Interviewer: What is the target, and where does the binder sit?

Designer: It is a putative transcriptional regulator from Cyanophyceae. A helical minibinder of 68 residues lies across a site made mostly of strands and loops, with both hydrophobic and charged side chains. Every structure and outcome here is computed rather than measured, with each effect judged by comparing predicted interfaces.

Interviewer: The target sequence is: MNNHNQRLSSGIGERLVQLRGKRSRQTFAELLGIGARTLVRYEKEERLPDAELLARVCQTFEADPTWLLMGRYPQRPTVAIPRYDLEAAAGPGTFLEAEAAIDALNLDLDWIEQELNVNPQDAGLLTVRGDSMEPTLNNGDTVLFTHKLPDPLQEGIYLIRCNALLMVKRLLPQPGKTLLIASDNSAYPPFPISEQIDPDDFAILGRVVWSGRKLRG

The starting binder, our first baseline, is: SEARARYRFIQLVRNAYRTGFGVGSLARKFRDAEEFIEFLRSARDEGEISEEEFRQFEEMVRRWAARR

Backbone model:
């Protein structure tokens, strides 16, 4: 059991020692504008440095204030991304209504913006159902999609509404302002949008940009 | 939230304009083209779409409606 004194200890003295590294106490103290004896007291936690000195430590040695004060780095910002169930969201006129989201996942904001190049307000998550996109996407895979489409529309994997159903499919733009809807599983033949689908029953809801799969243990 | 659903719908309108697909599907949410355009006008008035976007989307909706 960790003792009560360790939980009340600031830990700042240990982190000052860590920050000083290979420098002598004399050298480190001179850089901070204090006496070496005073530094020893700070490092042994016999005296707590004031805020002005702590700020000077951070400035002089480029130390993170949260690390110095608390012993941990700052938490990375997160954002709540809604998660949808395709079966619950399906139906005539359904466009991923707010009530159709089953929950939300808090995801790293920098990852979404920097790695995926997605505005979090455009983002959503959903679970793949069925096998039509195998081997690219398997049943139970989680995908992240964005409502912002490329301009011009490009080949890729999209969330679409087609004949009152929500689906994840590969879209292939064709000459003559047509689209081919394809499944990556060859057991499912591709079909064109213009002949077999009422244009009033088709919409492109988003572009899939990432997928993840829980593996069985 | 209703605000997030409204944001998403506006993004789908943008998608329909840019791609040429989906205006009819989106119109099913409304009784007629005029109700759709009134929604777009409210979005412009709230600053959710620009004046230029409103004109573009209004034209798209009216052109679609004229084919009916």
């Amino acid at each position: 059991m960790n003792n009560h004194n360790q939980r009340l200890s600031s830990g700042i003295g240990e982190r000052l020692v860590q920050l000083r590294g290979k420098r002598s106490r004399q050298t480190f103290a001179e850089l901070l504008g204090i006496g070496a004896r005073t530094l020893v007291r700070y490092e042994k936690e016999e005296r707590l440095p004031d805020a002005e000195l702590l700020a000077r430590v951070c400035q002089t040695f480029e130390a993170d204030p949260t690390w110095l004060l608390m012993g941990r780095y700052p938490q990375r910002p997160t954002v709540a991304i809604p998660r949808y169930d395709l079966e619950a969201a399906a139906g005539p006129g359904t466009f991923l209504e707010a009530e159709a989201a089953i929950d939300a996942l808090n995801l790293d904001l920098d990852w979404i913006e920097q790695e995926l190049n997605v505005n979090p307000q455009d983002a959503g998550l959903l679970t793949v159902r069925g096998d039509s996109m195998e081997p690219t996407l398997n049943n139970g895979d989680t995908v992240l999609f964005t409502h912002k489409l490329p301009d011009p529309l490009q080949e890729g994997i999209y969330l679409i509404r087609c004949n009152a159903l929500l689906m994840v499919k590969r879209l292939l733009p064709q000459p003559g302002k047509t689209l081919l809807i394809a499944s990556d599983n060859s057991a499912y033949p591709p079909f064109p949008i213009s002949e077999q689908i009422d244009p009033d029953d088709f919409a492109i809801l988003g572009r899939v940009v990432w997928s993840g799969r829980k593996l069985r243990g | 939230s209703e605000a997030r659903a409204r944001y998403r719908f506006i993004q789908l309108v943008r998608n329909a304009y840019r791609t040429g697909f989906g205006v009819g599907s989106l119109a099913r949410k409304f009784r007629d083209a005029e109700e759709f355009i009134e929604f777009l006008r409210s979005a412009r008035d709230e600053g959710e779409i620009s004046e230029e976007e409103f004109r573009q989307f209004e034209e798209m909706v009216r052109r679609w409606a004229a084919r009916r």

What happens with Gly24 to Tyr, in the binder's second helix?

Designer: The mutant ranks lower. Gly24 only grazes the target's Asp200, and with tyrosine the binder cannot be placed reliably. There may be too little room for a ring.

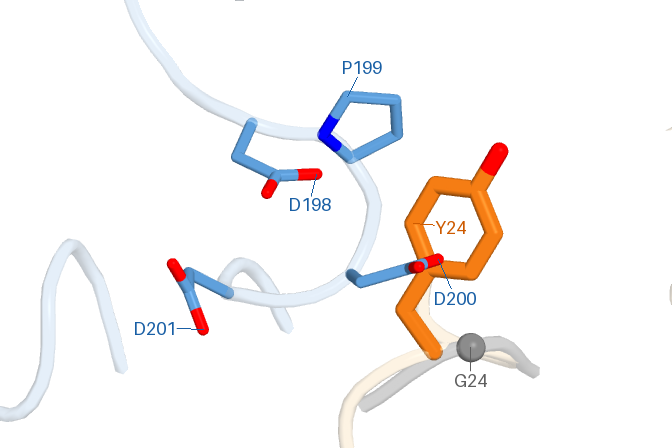
Gly24 to Tyr overlaid on the earlier pose, with the old residue gray, the new one orange and target residues Asp198 to Asp201 blue. These views use one predicted model apiece and draw its polar contacts as dashes; the discussion ignores those that don't recur across predictions.

Interviewer: And Gly22 to Val, in the loop before that helix?

Designer: The modelled interface deteriorates sharply. Gly22 lies lightly against the target's Phe202 and Ala203, whereas the mutant has no dependable pose. The loop may need glycine's small size or backbone freedom to approach this strand.

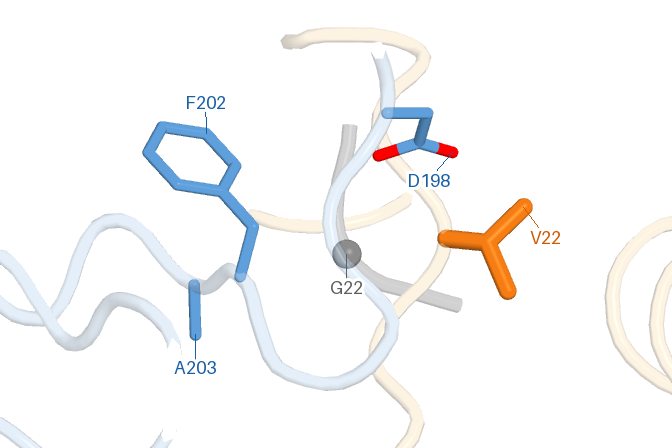
Gly22 to Val, with target residues Asp198, Phe202 and Ala203.

Interviewer: What about Phe9 to Tyr, Leu12 to Phe and Leu26 to Arg together?

Designer: They come out far behind. All three original residues, from the first two helices, rest against the target's Phe95, and the mutant's placement is uncertain. Adding a hydroxyl, bulk and a charge plausibly disrupts this hydrophobic cluster, though no single mutation can be blamed.

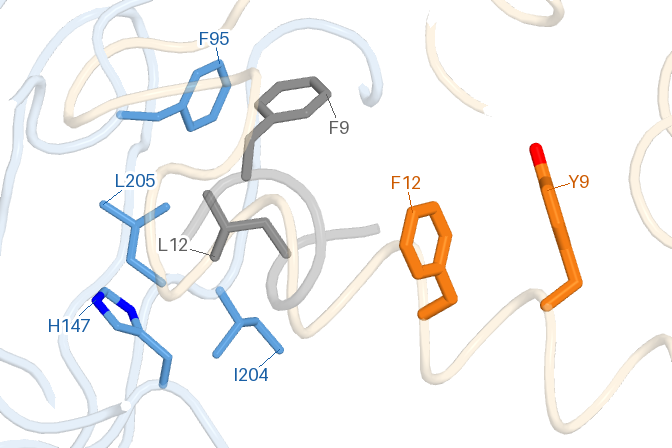
Leu12 to Phe and Phe9 to Tyr overlaid on the earlier pose, with target residues Phe95, His147 and Leu205.

Interviewer: How does Arg8 to Ala fare, in the first helix?

Designer: The modelled interface improves, and this mutant becomes the baseline. Arg8 hydrogen-bonds to the target's Tyr84 and Leu96 backbone and leans on His147. Alanine keeps only the His147 contact, while the binder's Trp64 settles against the target's Asp200. Perhaps those hydrogen bonds do not repay the cost of confining a long, charged side chain, and a small helix-favoring residue fits more easily.

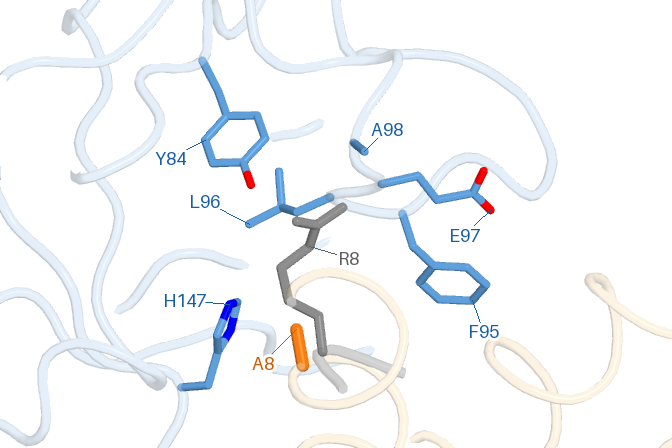
Arg8 to Ala, with target residues Tyr84, Leu96 and His147.

Interviewer: With Ala8 in place, what do Gln11 to Glu and Ser25 to Ile do?

Designer: The pair ranks higher, and both join the baseline. Ser25, in the second helix, only skims the target, while isoleucine nestles against its Arg161, Asp201, Phe202 and Ala203. Glu11 meets the target's His147 but trades a hydrogen bond to Asp122 for an awkward proximity of negative charges. Better filling at position 25 is a plausible explanation, but the two effects are not separated.

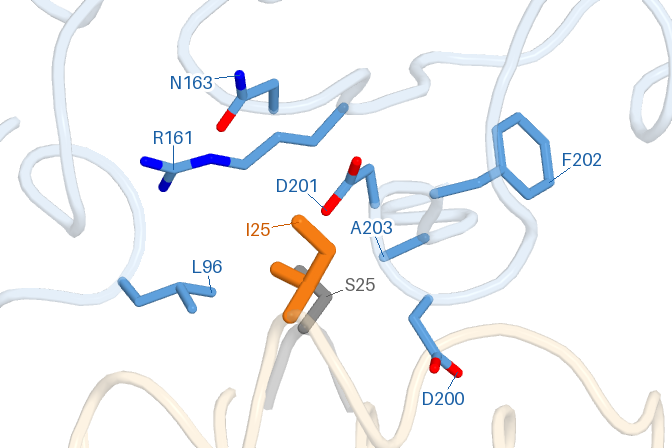
Ser25 to Ile, with target residues Arg161, Asp201, Phe202 and Ala203.

Interviewer: What about Tyr7 to Lys with Gly22 to Ser?

Designer: That is predicted to be strongly deleterious. In the first helix, Lys7 replaces tyrosine's hydrogen bond to the target's Asp122 with a salt bridge. Ser22 keeps the backbone hydrogen bond that glycine now makes with the target's Phe202, adds another and touches Ala203. Those contacts look favorable and do not explain the loss. The binder shifts, however, which would fit a loop intolerant of a side chain at position 22.

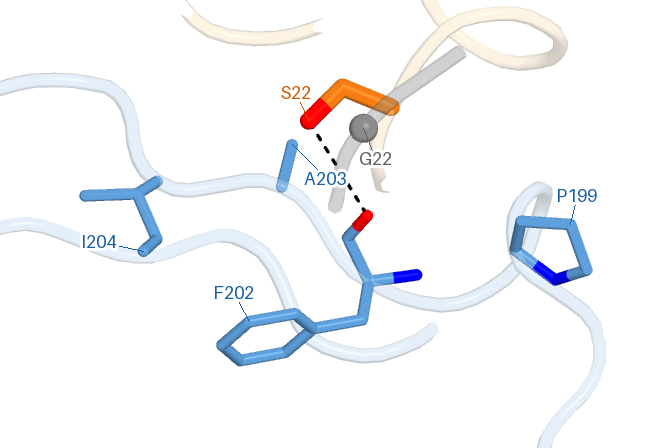
Gly22 to Ser, with target residues Pro199, Phe202, Ala203 and Ile204.

Interviewer: And Arg18 to Asn, Gly22 to Ile and Ile25 to Gln?

Designer: This mutant ranks far lower, with no trustworthy placement. In the baseline, Arg18 lies near the target's Lys148, Gly22 bonds to its Phe202 backbone, and Ile25 covers the adjoining surface. A branched residue at position 22 recalls the valine result, though the other mutations may contribute.

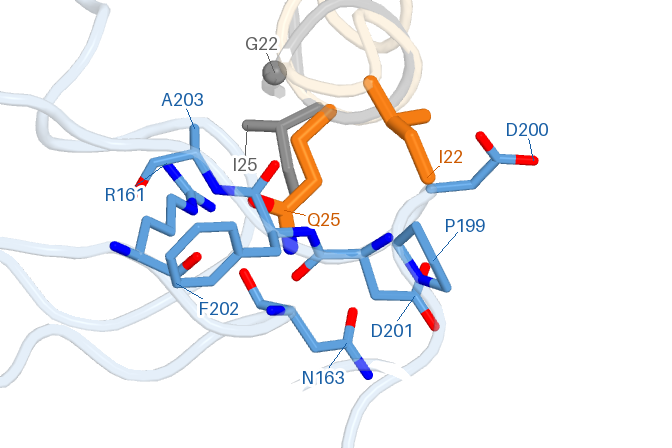
Ile25 to Gln and Gly22 to Ile overlaid on the earlier pose, with target residues Arg161, Asp201, Phe202 and Ala203.

Interviewer: In the first helix, how do Ala8 to Glu and Leu12 to Tyr compare?

Designer: They fall far behind the baseline. Leu12 sits against the target's Leu96 and Leu205; tyrosine contacts Phe95, Leu205 and His147, hydrogen-bonding to the histidine. Glu8 touches His147 as alanine does. But the binder moves, and its Glu11 loses contact with His147, suggesting that the larger, more polar pair crowds this patch.

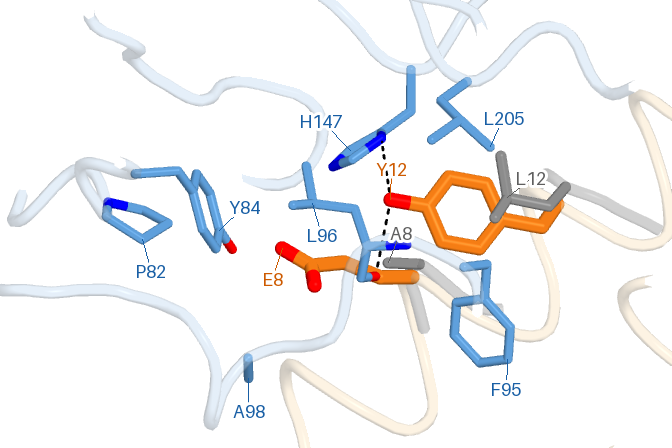
Leu12 to Tyr and Ala8 to Glu, with target residues Phe95, Leu96, His147 and Leu205.

Interviewer: What does Tyr7 to His do alone?

Designer: It is predicted to be neutral, so the baseline keeps tyrosine. Histidine preserves the contact with the target's Gln121 and the hydrogen bond to Asp122, so the smaller ring seems able to do much the same job. Elsewhere, the binder's Arg67 gains a salt bridge to the target's Asp200.

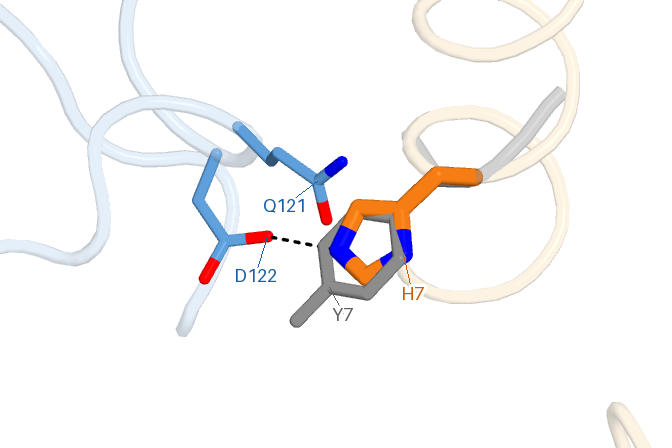
Tyr7 to His, with the old binder overlaid on the new pose and target residues Gln121 and Asp122.

Interviewer: And Phe21 to Trp, in the loop?

Designer: The ranking is essentially unchanged, and Phe21 stays. It lies on a hydrophobic patch formed by the target's Leu179, Ile193 and Phe202, where tryptophan exchanges Ile193 for Pro199. The binder's Arg18 also leaves the target's Lys148 for bonds with Asp151 and the Pro150 backbone. Either aromatic side chain appears to suit the patch.

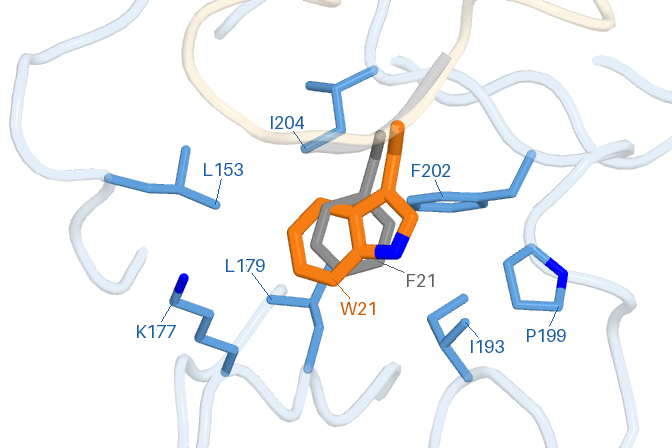
Phe21 to Trp, with target residues Leu179, Ile193, Pro199 and Phe202.

Interviewer: Suppose Phe21 to Trp comes with Glu11 to Gln and Arg18 to His?

Designer: That comes out about level and is not carried forward. Gln11 regains its hydrogen bond to the target's Asp122, His18 brushes Asp151, and Trp21 keeps phenylalanine's partners. The like-charge pairings with the target's Asp122 and Lys148 both vanish without net benefit, so they may cost little, or other changes offset the relief.

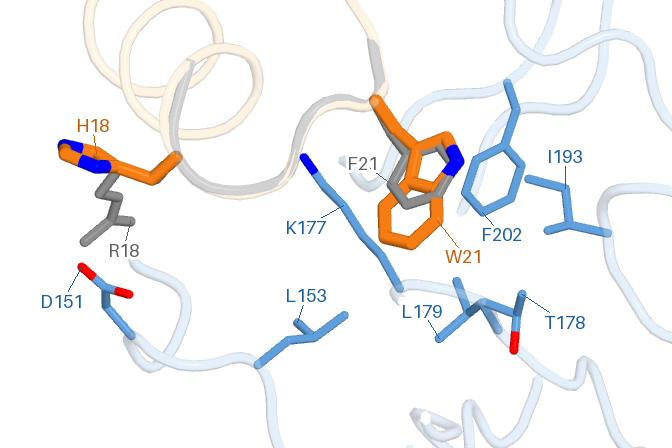
Phe21 to Trp and Arg18 to His, with the old binder overlaid on the new pose and target residues Asp151, Leu179, Ile193 and Phe202.

Interviewer: What about Arg18 to Ala by itself?

Designer: The modelled interface deteriorates. Arg18, late in the first helix, is close to the target's positive Lys148, while alanine makes only glancing contact with Asp151. Removing a repulsion does not explain a loss. Arginine may offer useful reach toward that target loop, which histidine could partly share.

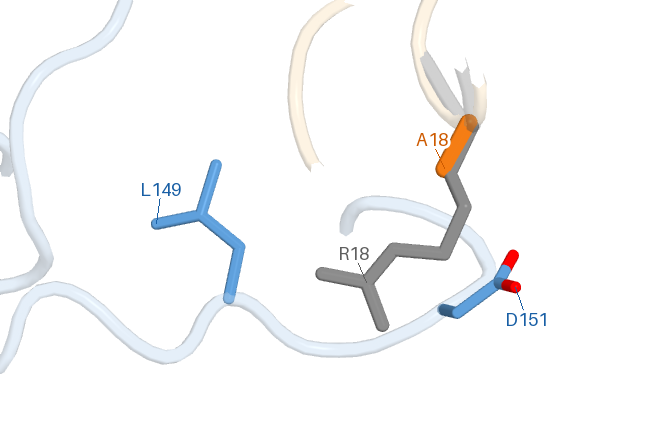
Arg18 to Ala, with target residues Leu149 and Asp151.

Interviewer: How about Glu11 to Lys with Phe21 to Leu?

Designer: The mutant ranks much lower, and its pose is unresolved. Lysine might be expected to suit the target's Asp122 better than glutamate does, while leucine offers less surface to Leu179, Ile193 and Phe202. Losing the aromatic ring is a reasonable suspect, but it is not isolated.

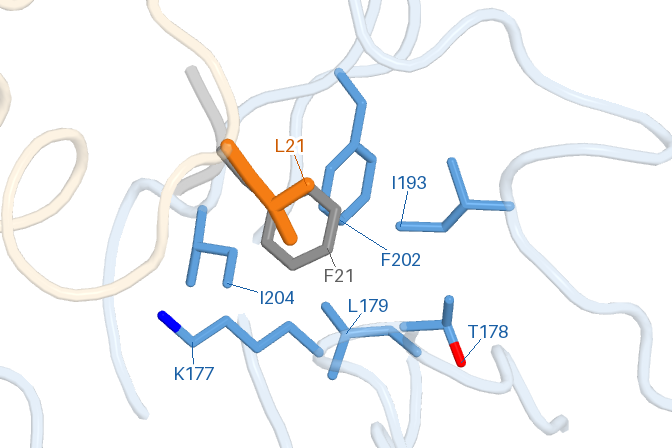
Phe21 to Leu overlaid on the earlier pose, with target residues Leu179, Ile193 and Phe202.

Interviewer: And Arg18 to Asp?

Designer: It is predicted to be highly deleterious. Although arginine sits near the target's Lys148, aspartate finds no lasting partner. The binder shifts, and its Glu11 comes away from the target's His147. A short acid probably lacks reach and may be repelled by the target's Asp151, which would explain a larger loss than with alanine.

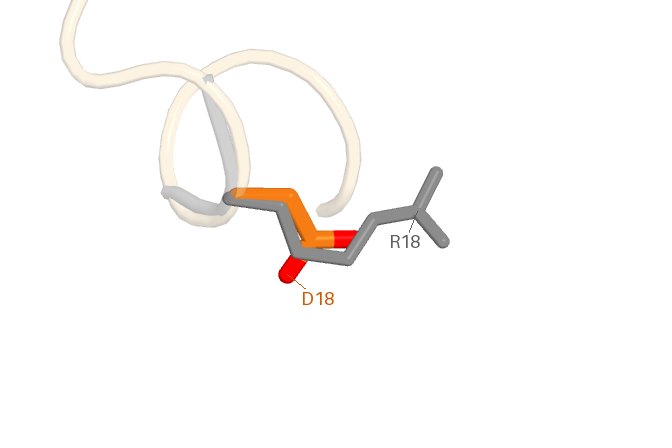
Arg18 to Asp, with the old binder overlaid on the new pose and no target residue near enough to draw.

Interviewer: What follows from Phe21 to Met, Ile25 to Val and Lys29 to Glu?

Designer: The modelled interface deteriorates severely, leaving no reliable pose. Methionine removes the ring from the target's Leu179 patch, valine shortens the side chain lying against Arg161 and Ala203, and Glu29 puts an acid where lysine just reaches the target's Glu97. Any of these could contribute.

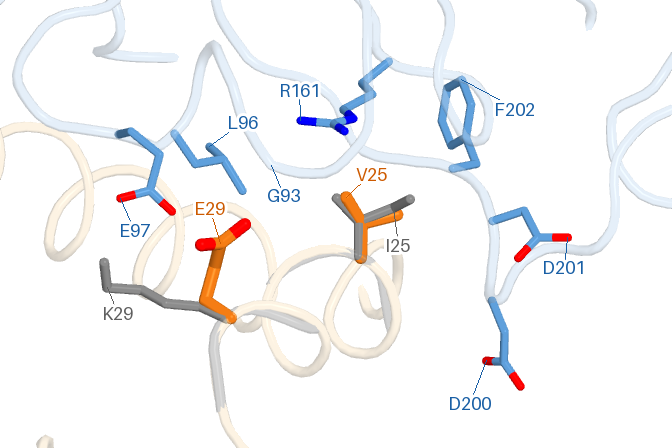
Ile25 to Val and Lys29 to Glu overlaid on the earlier pose, with target residues Glu97, Arg161, Asp201 and Phe202.

Interviewer: What about Tyr7 to His, Phe21 to Trp and Glu46 to Arg?

Designer: The combination comes out ahead and becomes the baseline. His7 keeps the target's Gln121 and Asp122 as partners, Trp21 keeps Leu179, Ile193 and Phe202, and the binder's Leu12 gains contact with the target's Phe95. Position 46, in the third helix, has no consistent target contact before or after. The first two mutations are each neutral alone, so the gain could reflect their pairing or an indirect effect of Arg46; the contacts do not settle it.

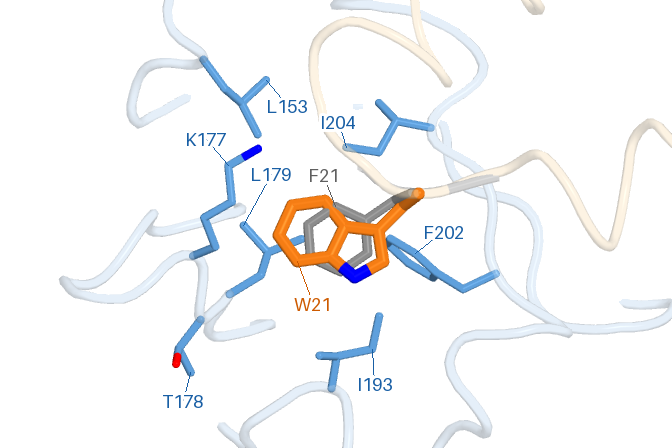
Phe21 to Trp, with target residues Leu153, Leu179, Ile193 and Phe202.

Interviewer: From there, how do Gly24 to Arg and Trp64 to Asn fare?

Designer: They rank far lower. Arg24 forms a salt bridge with the target's Asp200, which glycine hardly reaches. Asn64, in the fourth helix, loses tryptophan's faint contact with that same residue, and the binder's Arg4 loses the target's Gln121. Bulk at position 24 may be unwelcome, as with tyrosine, or losing tryptophan may unsettle the binder's fold.

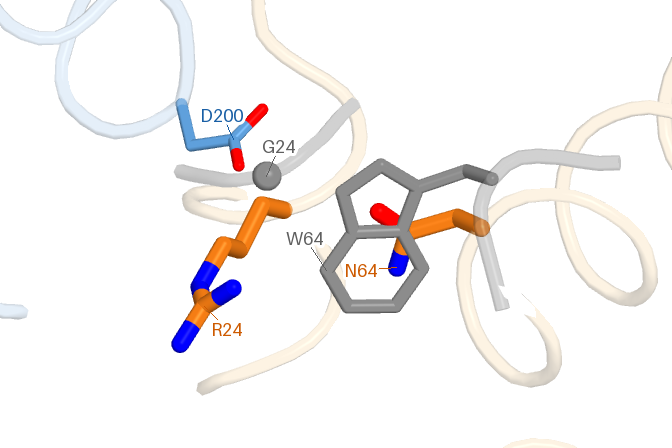
Gly24 to Arg and Trp64 to Asn, with target residue Asp200.

Interviewer: And Arg4 to Ser with Glu11 to Asp?

Designer: That mutant comes out behind. Arg4, early in the first helix, lies along the target's Pro82 and Gln121 and hydrogen-bonds to the backbones of Pro120 and Ala123; serine holds none of these. Asp11 stays near the target's negative Asp122 but loses His147 and Lys148. Both shorter side chains seem to sacrifice useful reach, in unknown shares.

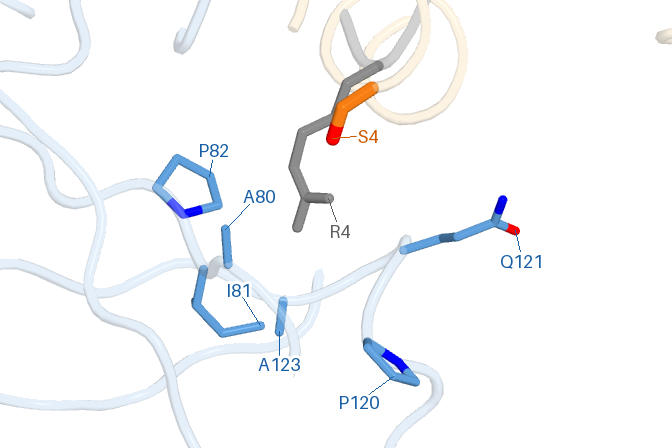
Arg4 to Ser, with target residues Pro82, Pro120, Gln121 and Ala123.

Interviewer: Which design ranks highest overall?

Designer: The one carrying Tyr7 to His, Arg8 to Ala, Gln11 to Glu, Phe21 to Trp, Ser25 to Ile and Glu46 to Arg. It ranks far above the start, and its interface is predicted with confidence.

Its sequence is: SEARARHAFIELVRNAYRTGWGVGILARKFRDAEEFIEFLRSARDRGEISEEEFRQFEEMVRRWAARR

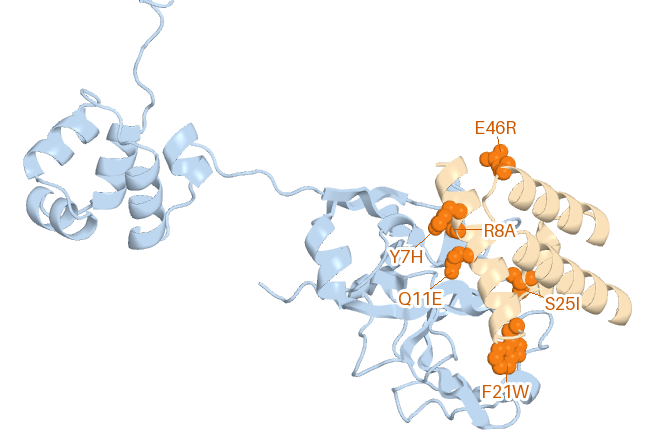
The whole final complex, with the target pale blue, the binder pale orange and side chains that differ from the start as orange spheres.

Interviewer: So what does this target want from a binder?

Designer: The predictions favor an aromatic residue at binder position 21, over the target's Leu179, Ile193 and Phe202, and glycine at 22, pairing with the Phe202 backbone. The best design adds Ile25 against the same strand, and its Arg28 bonds to the target's Asn163 and Asp201.

Along the first helix, they favor a small residue at 8 beside the target's His147 and leucine at 12 against Phe95 and Leu205. Polar contacts flank these: binder Arg4 and Asn15 reach the target's backbone, tyrosine or histidine at 7 hydrogen-bonds to its Asp122, and binder Arg18 extends to its Leu149 and Asp151.

They disfavor side chains at 22 and 24, and alanine or especially aspartate at 18. On the weaker evidence of combined mutations, they also argue against shortening Arg4, losing the ring at 21, and adding bulk or charge around the target's Phe95. An extra hydrogen bond or salt bridge is no assurance of a better predicted interface when the surrounding fit changes.